Researcher: The target is a bacterial 8-oxo-dGTP diphosphatase, with this sequence: MGNSKPHFNVAAAIILKNDRVLITKRLKGSHLEGFWEFPGGKQEKGESLEDCLEREIDEELGLKIRANNSLLIVNHDYGFKSISLYVFGCTIIAGEPRALQCLEIRWVDPADLEKFEFPPPDLKIIELLNL

The starting binder is a nanobody, numbered sequentially along its chain: DVQLVESGGGLVQPGGSLRLSCAASGDISGINYFGWYRQAPGKQRELVATILRRGTTEYADSVKGRFTISRDNAKNTVYLQMNSLRPEDTAVYYCNALEITRSTEFINYWGQGTLVTVSS

Here is the predicted structure of the unmutated complex.
């Protein structure tokens, strides 16, 4: 019954522009190398999930966003760790995204997201975006 | 426009059960998901459970295994079955519907809330 493996809170952004959503490709050498994901990162001690997301998007993409309300929580167990993925709708405040800490960025029509390989928790975000 | 009306709140003893209902009316054809949020006194509103258009459900860790979200499409009603209730579950519960437009808008619709009090 004990919780002996690490658990992380992770924030992820849905950033929409011109009917497309922003996705990023993970850096080589990372867990799930070469997979696409919705941009975000792990919550650090002492910050809100919104602050985490705004910080991570600035660091990874150089993009200034505002995280709105949480839209979805996806819990996932990788075996060696577990996560709670908090998904936020986000508004662009300023800037254009640049691939600062990822291999590639892409603006994708939500209907085309199935053509990209995503980690299991991110598949729920794809379901949210497609009617 | 979408309207949401919650019902089913009340006073219940620890270990008890309640079922909340959320009746949705108006043009719900564009709704991406329905959700339940709660807000305890002095705390921020938190997401409890969601049900996506295609029926996928997700839960906050604090309620997983005790709460079940479901929907009856014929009645346009979303339910939250709350079992094994604890004093920490005391809050105003809000129904939420989300529309994500292709023109980059996140449109949230909220009910007025229903109070759940768990106390001996």

Modeller: Every structure and binding outcome here is a computed prediction, not a measurement.

Researcher: Does Leu52Pro, in the binder's CDR2, reduce its predicted affinity for the target?

Modeller: Yes, predicted affinity falls. Leu52 rests against Glu127 and Leu128 on a target helix, and with proline the mutant cannot be placed reliably. Proline has less reach and restricts the backbone, either of which could matter. The starting design remains the incumbent, the one to beat.

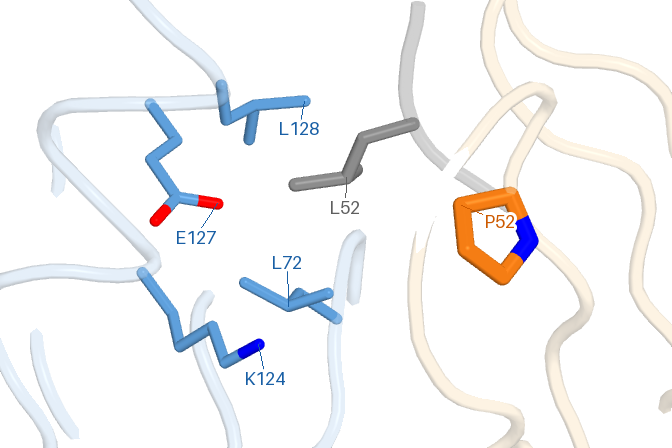
Leu52Pro near target Leu72, Lys124, Glu127 and Leu128, with the old side chain gray, the new one orange and target residues blue. Dashes in these pictures mark polar contacts in a single prediction; the text follows the consensus of the predictions, so the two can differ.

Researcher: Would Asn32Leu, in CDR1, tighten or loosen the modelled grip?

Modeller: Loosen it, by a lot. Asn32 hydrogen-bonds to the backbone of target Leu128 and leans on Leu131. A leucine side chain cannot make that bond, which may be why no dependable binding arrangement emerges. Asn32 stays.

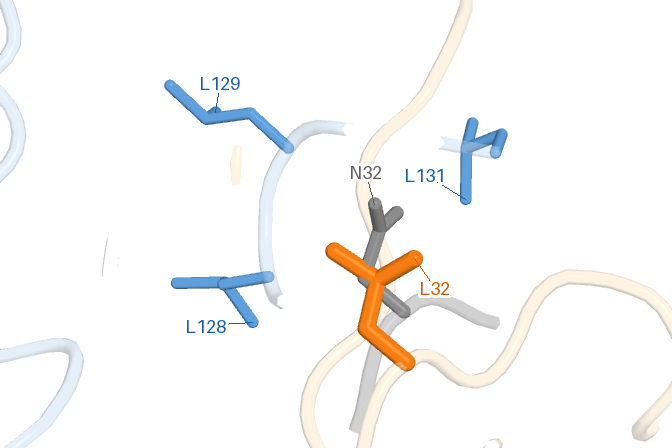
Asn32Leu beside target Leu128, Leu129 and Leu131.

Researcher: Is Ile100Thr, in CDR3, a neutral change for predicted binding?

Modeller: No, it comes out detrimental, so it is dropped. Ile100 grazes target Leu16, Leu128 and Leu129, whereas threonine grazes only Leu128. Binder Thr104 also loses its hold on target Leu16 and Lys17. Light as its contacts are, the larger, nonpolar isoleucine may help seat the loop.

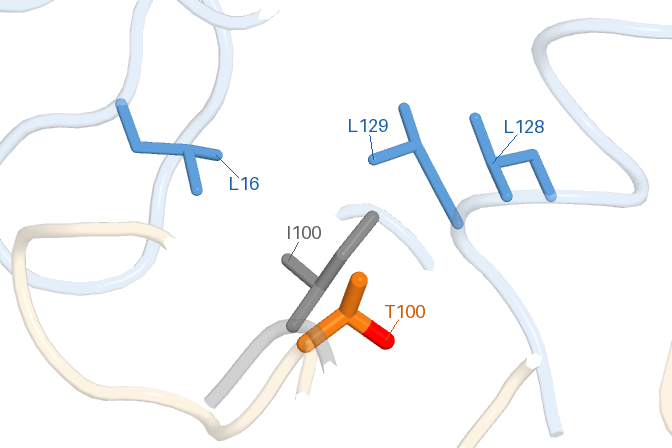
Ile100Thr with target Leu16, Leu128 and Leu129.

Researcher: What is the expected effect of Ile100Lys on binding?

Modeller: It is expected to diminish binding. The light contacts with those three target leucines give way to a complex too uncertain to interpret. Taken with the threonine result, this suggests that the patch prefers a hydrocarbon side chain to a polar or charged one. Ile100 remains.

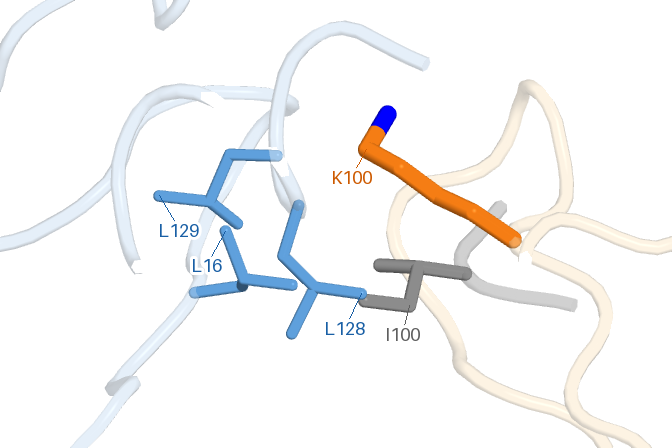
Ile100Lys with target Leu16, Leu128 and Leu129.

Researcher: True or false: Leu52Ile would boost the binder's predicted affinity.

Modeller: False; predicted affinity goes down. Isoleucine matches leucine in size and greasiness, yet the mutant finds no trustworthy placement. It branches closer to the backbone, so the fit against target Glu127 and Leu128 probably depends on leucine's particular shape. The incumbent is unchanged.

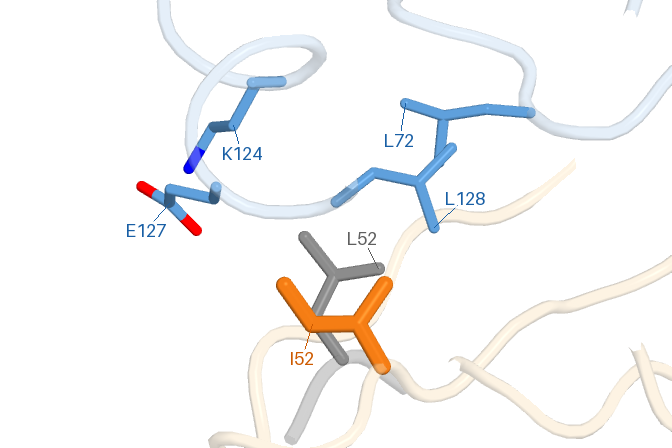
Leu52Ile near target Leu72, Lys124, Glu127 and Leu128.

Researcher: Does Thr104Ser, in CDR3, reduce predicted affinity?

Modeller: No, predicted affinity rises, and this mutant becomes the incumbent. Threonine lies against target Leu16 and Lys17. Serine keeps the Leu16 contact, gives up Lys17 and adds a hydrogen bond to the backbone of Asp19. Shedding the methyl group may let the residue settle closer to that target loop.

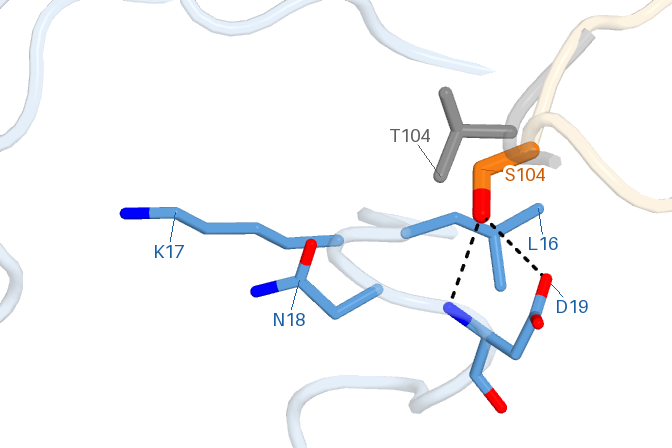
Thr104Ser beside target Leu16, Lys17, Asn18 and Asp19.

Researcher: Would Phe106Tyr, also in CDR3, tighten or loosen the modelled grip?

Modeller: Loosen it. Phe106 covers target Ile14, Leu16, Leu71 and Gly89. Tyrosine keeps all of these and even adds a hydrogen bond to the Ile14 backbone. Perhaps burying a hydroxyl in such a nonpolar site costs more than the bond repays. Phenylalanine is retained.

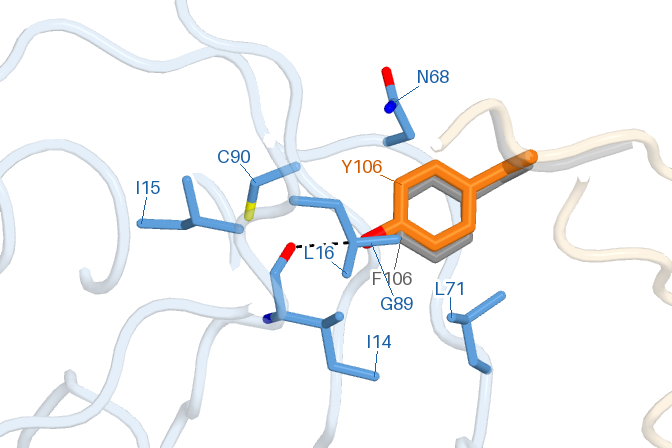
Phe106Tyr among target residues including Ile14, Leu16, Leu71 and Gly89.

Researcher: Is Ile28Leu, in CDR1, neutral as far as predicted binding goes?

Modeller: No, it comes out beneficial, and joins Ser104 in the incumbent. Neither isoleucine nor leucine makes a lasting contact with the target, so the contacts do not explain the gain. An effect on the shape of CDR1 is only a guess.

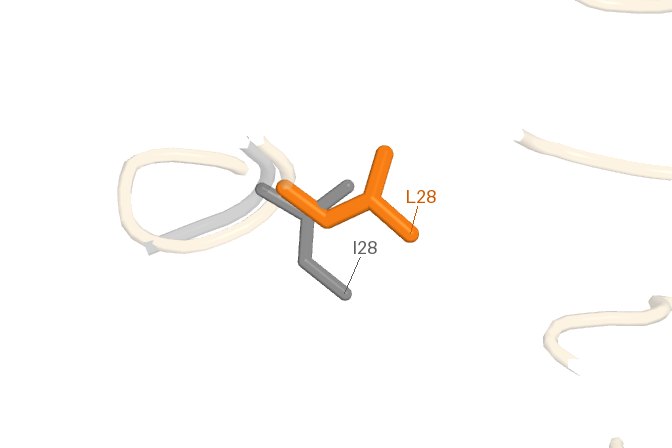
Ile28Leu, with no target residue close enough to be drawn.

Researcher: What effect is Arg102Lys, in CDR3, expected to have?

Modeller: Essentially none on binding. Both positively charged side chains only brush target Asp19, so they seem interchangeable at this edge. Binder Arg54 picks up a hydrogen bond to the backbone of target Leu131, without evident benefit. The incumbent keeps Arg102.

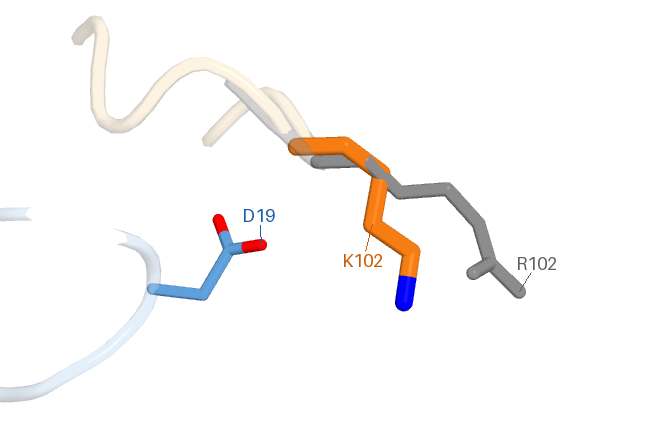
Arg102Lys near target Asp19.

Researcher: True or false: Phe106Ile would raise predicted affinity.

Modeller: False; predicted affinity drops sharply, and the change is discarded. Isoleucine still meets target Leu16 and Leu71 but no longer reaches Ile14 or Gly89. Elsewhere, binder Glu58 comes off target Leu72, while binder Leu98 gains Leu128. The smaller side chain may unsettle how this particular design sits, though the local losses need not be the whole cause.

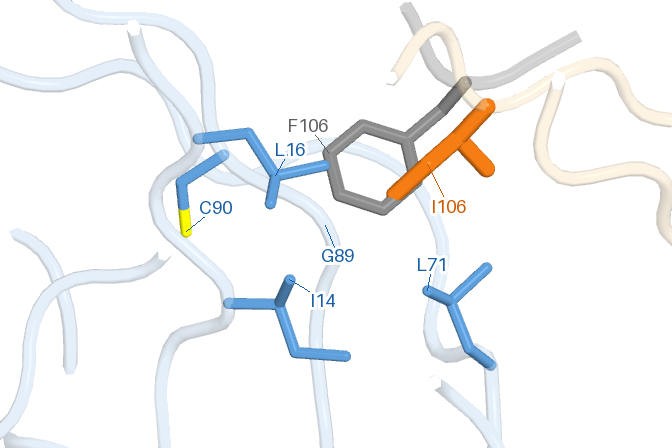
Phe106Ile with target Ile14, Leu16, Leu71, Gly89 and Cys90.

Researcher: Does Glu58Asn, in CDR2, reduce predicted affinity?

Modeller: Yes, it appears to decrease. Glu58 forms a salt bridge with target Lys124 and lies against Leu72. Asparagine makes only a hydrogen bond to Lys124. It may be a poor compromise, still polar beside a leucine but offering neither the charge pairing nor the packing. It is not carried forward.

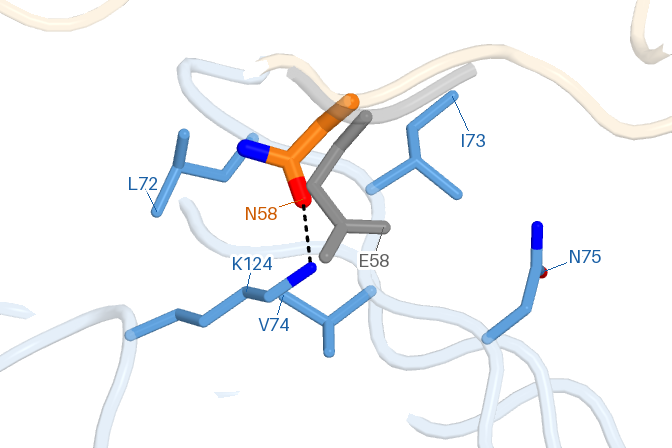
Glu58Asn near target Leu72, Ile73, Val74, Asn75 and Lys124.

Researcher: Would Glu58Ala tighten or loosen the modelled grip?

Modeller: Tighten it, making this the new incumbent. Alanine gives up the salt bridge and only skims target Leu72, Ile73 and Lys124, but the backbone of binder Thr57 now hydrogen-bonds to Lys124. So the salt bridge is dispensable. A small nonpolar residue plausibly gives the lysine access to the backbone while sparing the cost of stripping water from a polar group.

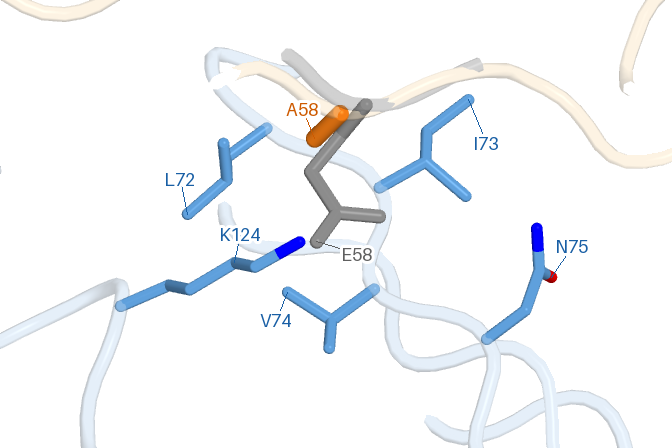
Glu58Ala near target Leu72, Ile73, Val74, Asn75 and Lys124.

Researcher: Is Tyr33Ala, in CDR1, a neutral change for predicted binding?

Modeller: No, it comes out strongly beneficial and enters the incumbent. Tyr33 hydrogen-bonds to the backbone of target Leu71 and presses on Leu71 and Leu128, whereas alanine just grazes Leu128. With the ring gone, binder Leu98 reaches Leu128 and binder Ile100 settles against Leu129, although Asn32 loses target Leu131. My inference is that the bulky tyrosine holds CDR3 away from the helix, despite making respectable contacts of its own.

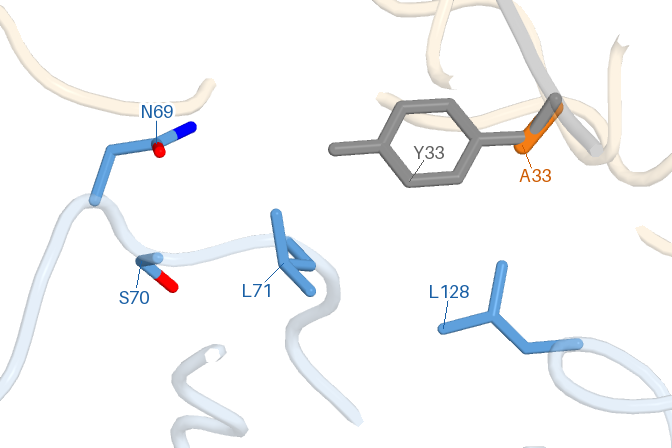
Tyr33Ala beside target Asn69, Ser70, Leu71 and Leu128.

Researcher: What is the expected effect of Phe106Ile on this incumbent?

Modeller: It is expected to leave binding about the same, so Phe106 stays. Isoleucine again holds target Leu16 and Leu71 and lets go of Ile14 and Gly89, so that loss alone cannot account for the earlier drop. The binder now carries Ala33 and Ala58, and the resulting interface may depend less on the ring. Which alanine provides that tolerance is unresolved.

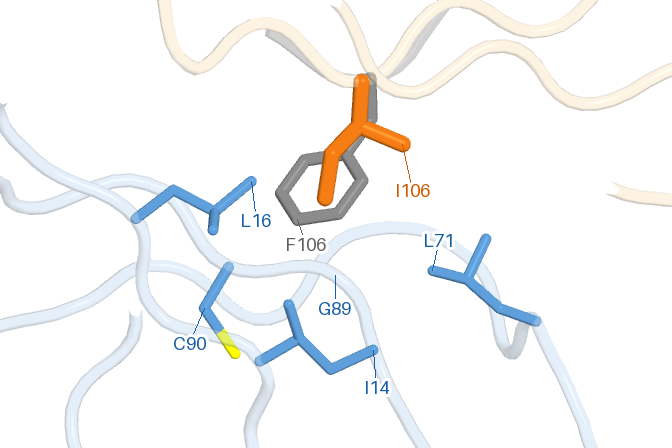
Phe106Ile with target Ile14, Leu16, Leu71, Gly89 and Cys90.

Researcher: True or false: Arg53Tyr, in CDR2, would boost predicted affinity.

Modeller: False; predicted affinity stays about level. Either side chain lies against Leu131, the end of the target chain, which suggests that the contact needs no charge. Binder Asn32 regains Leu131 while binder Ile100 loses Leu129, possibly an even trade. Arg53 is kept.

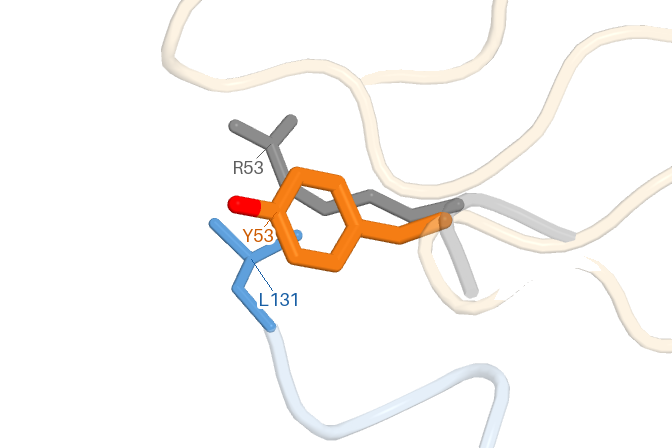
Arg53Tyr beside target Leu131.

Researcher: Does Ala58Leu reduce predicted affinity?

Modeller: No, it seems steady. Leucine turns alanine's faint contacts with target Leu72 and Lys124 into firm ones, and binder Asn32 recovers Leu131. However, the bond from binder Thr57 to Lys124 disappears, as does the contact of Ile100 with Leu129. The gains and losses may simply cancel, and Ala58 remains.

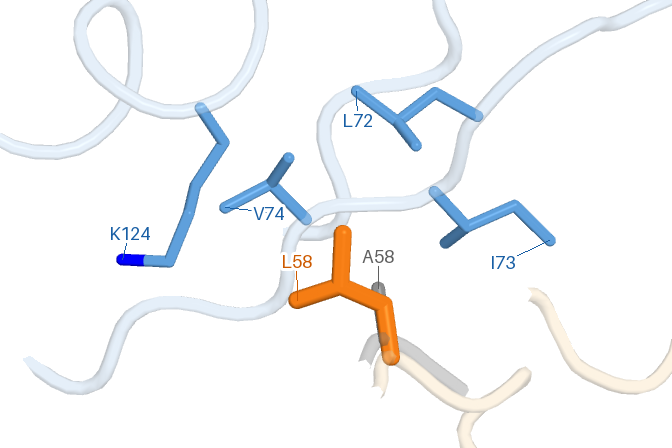
Ala58Leu near target Leu72, Ile73, Val74 and Lys124.

Researcher: Would Ile31Phe, in CDR1, tighten or loosen the modelled grip?

Modeller: Neither, likely. Ile31 brushes target Leu131, and phenylalanine finds no consistent partner. Binder Asn32 gains Leu131, and binder Thr50 bonds to the Leu71 backbone. Meanwhile binder Leu98 loses Leu128, Ile100 loses Leu129, and Ser104 loses a bond to the backbone of target Asn18. The reshuffling brings no net advantage, so the incumbent stands.

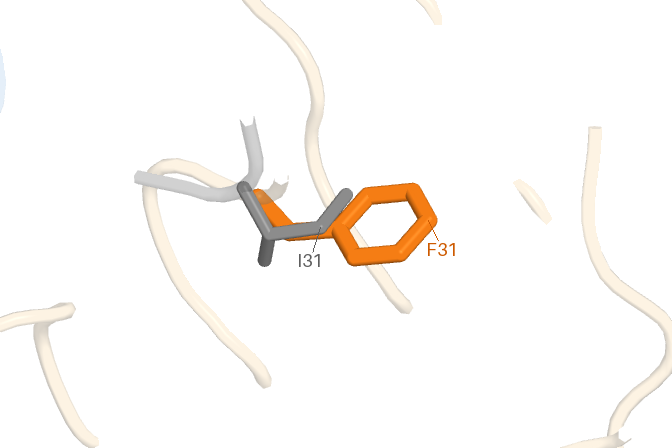
Ile31Phe, with no target residue close enough to be drawn.

Researcher: Which design is best overall?

Modeller: The one carrying Ile28Leu + Tyr33Ala + Glu58Ala + Thr104Ser. It is predicted to bind far better than the starting design, with a confidently modelled interface.

Its sequence is: DVQLVESGGGLVQPGGSLRLSCAASGDLSGINAFGWYRQAPGKQRELVATILRRGTTAYADSVKGRFTISRDNAKNTVYLQMNSLRPEDTAVYYCNALEITRSSEFINYWGQGTLVTVSS

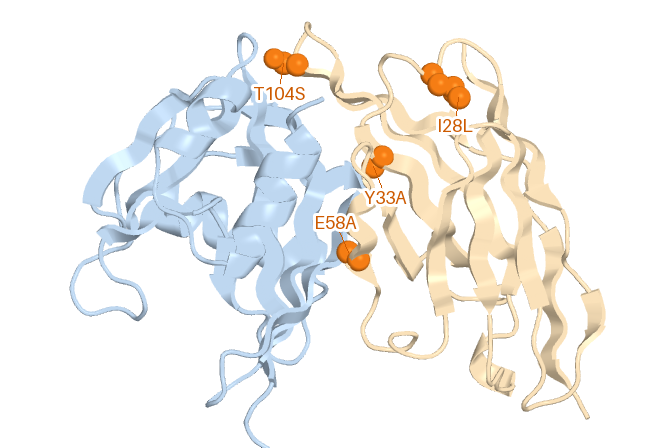
The whole final complex, with the target pale blue, the binder pale orange and the side chains that differ from the start as orange spheres.

Researcher: What does this target want from a binder?

Modeller: The predictions favor nonpolar side chains over its leucine-rich surface. Binder Leu47 and Thr50 cover target Leu72, Leu52 fits against Glu127 and Leu128, Leu98 spans Leu71 and Leu128, and Ile100 meets Leu129. Phe106 covers Ile14, Leu16, Leu71 and Gly89, with isoleucine tolerated there only in the later background.

Around that core they favor well-placed hydrogen bonds. Binder Asn32 bonds to the backbone of target Leu128, and the small Ser104 to the backbone of Asn18 and Asp19. Binder Tyr37 and Asn108 engage target Asn69, Thr56 engages Glu127, and the backbones of Thr57 and Tyr59 meet Lys124 and Asn75, although these positions are not varied here.

They also favor leaving room, with alanine at binder position 33 and a nonpolar residue at 58, where alanine suffices. Leucine at 28 helps for unexplained reasons, while 31, 53 and 102 tolerate the alternatives tried. They disfavor the tyrosine ring at 33, proline or isoleucine at 52, leucine at 32, asparagine at 58, polar or charged residues at 100, and an added hydroxyl at 106.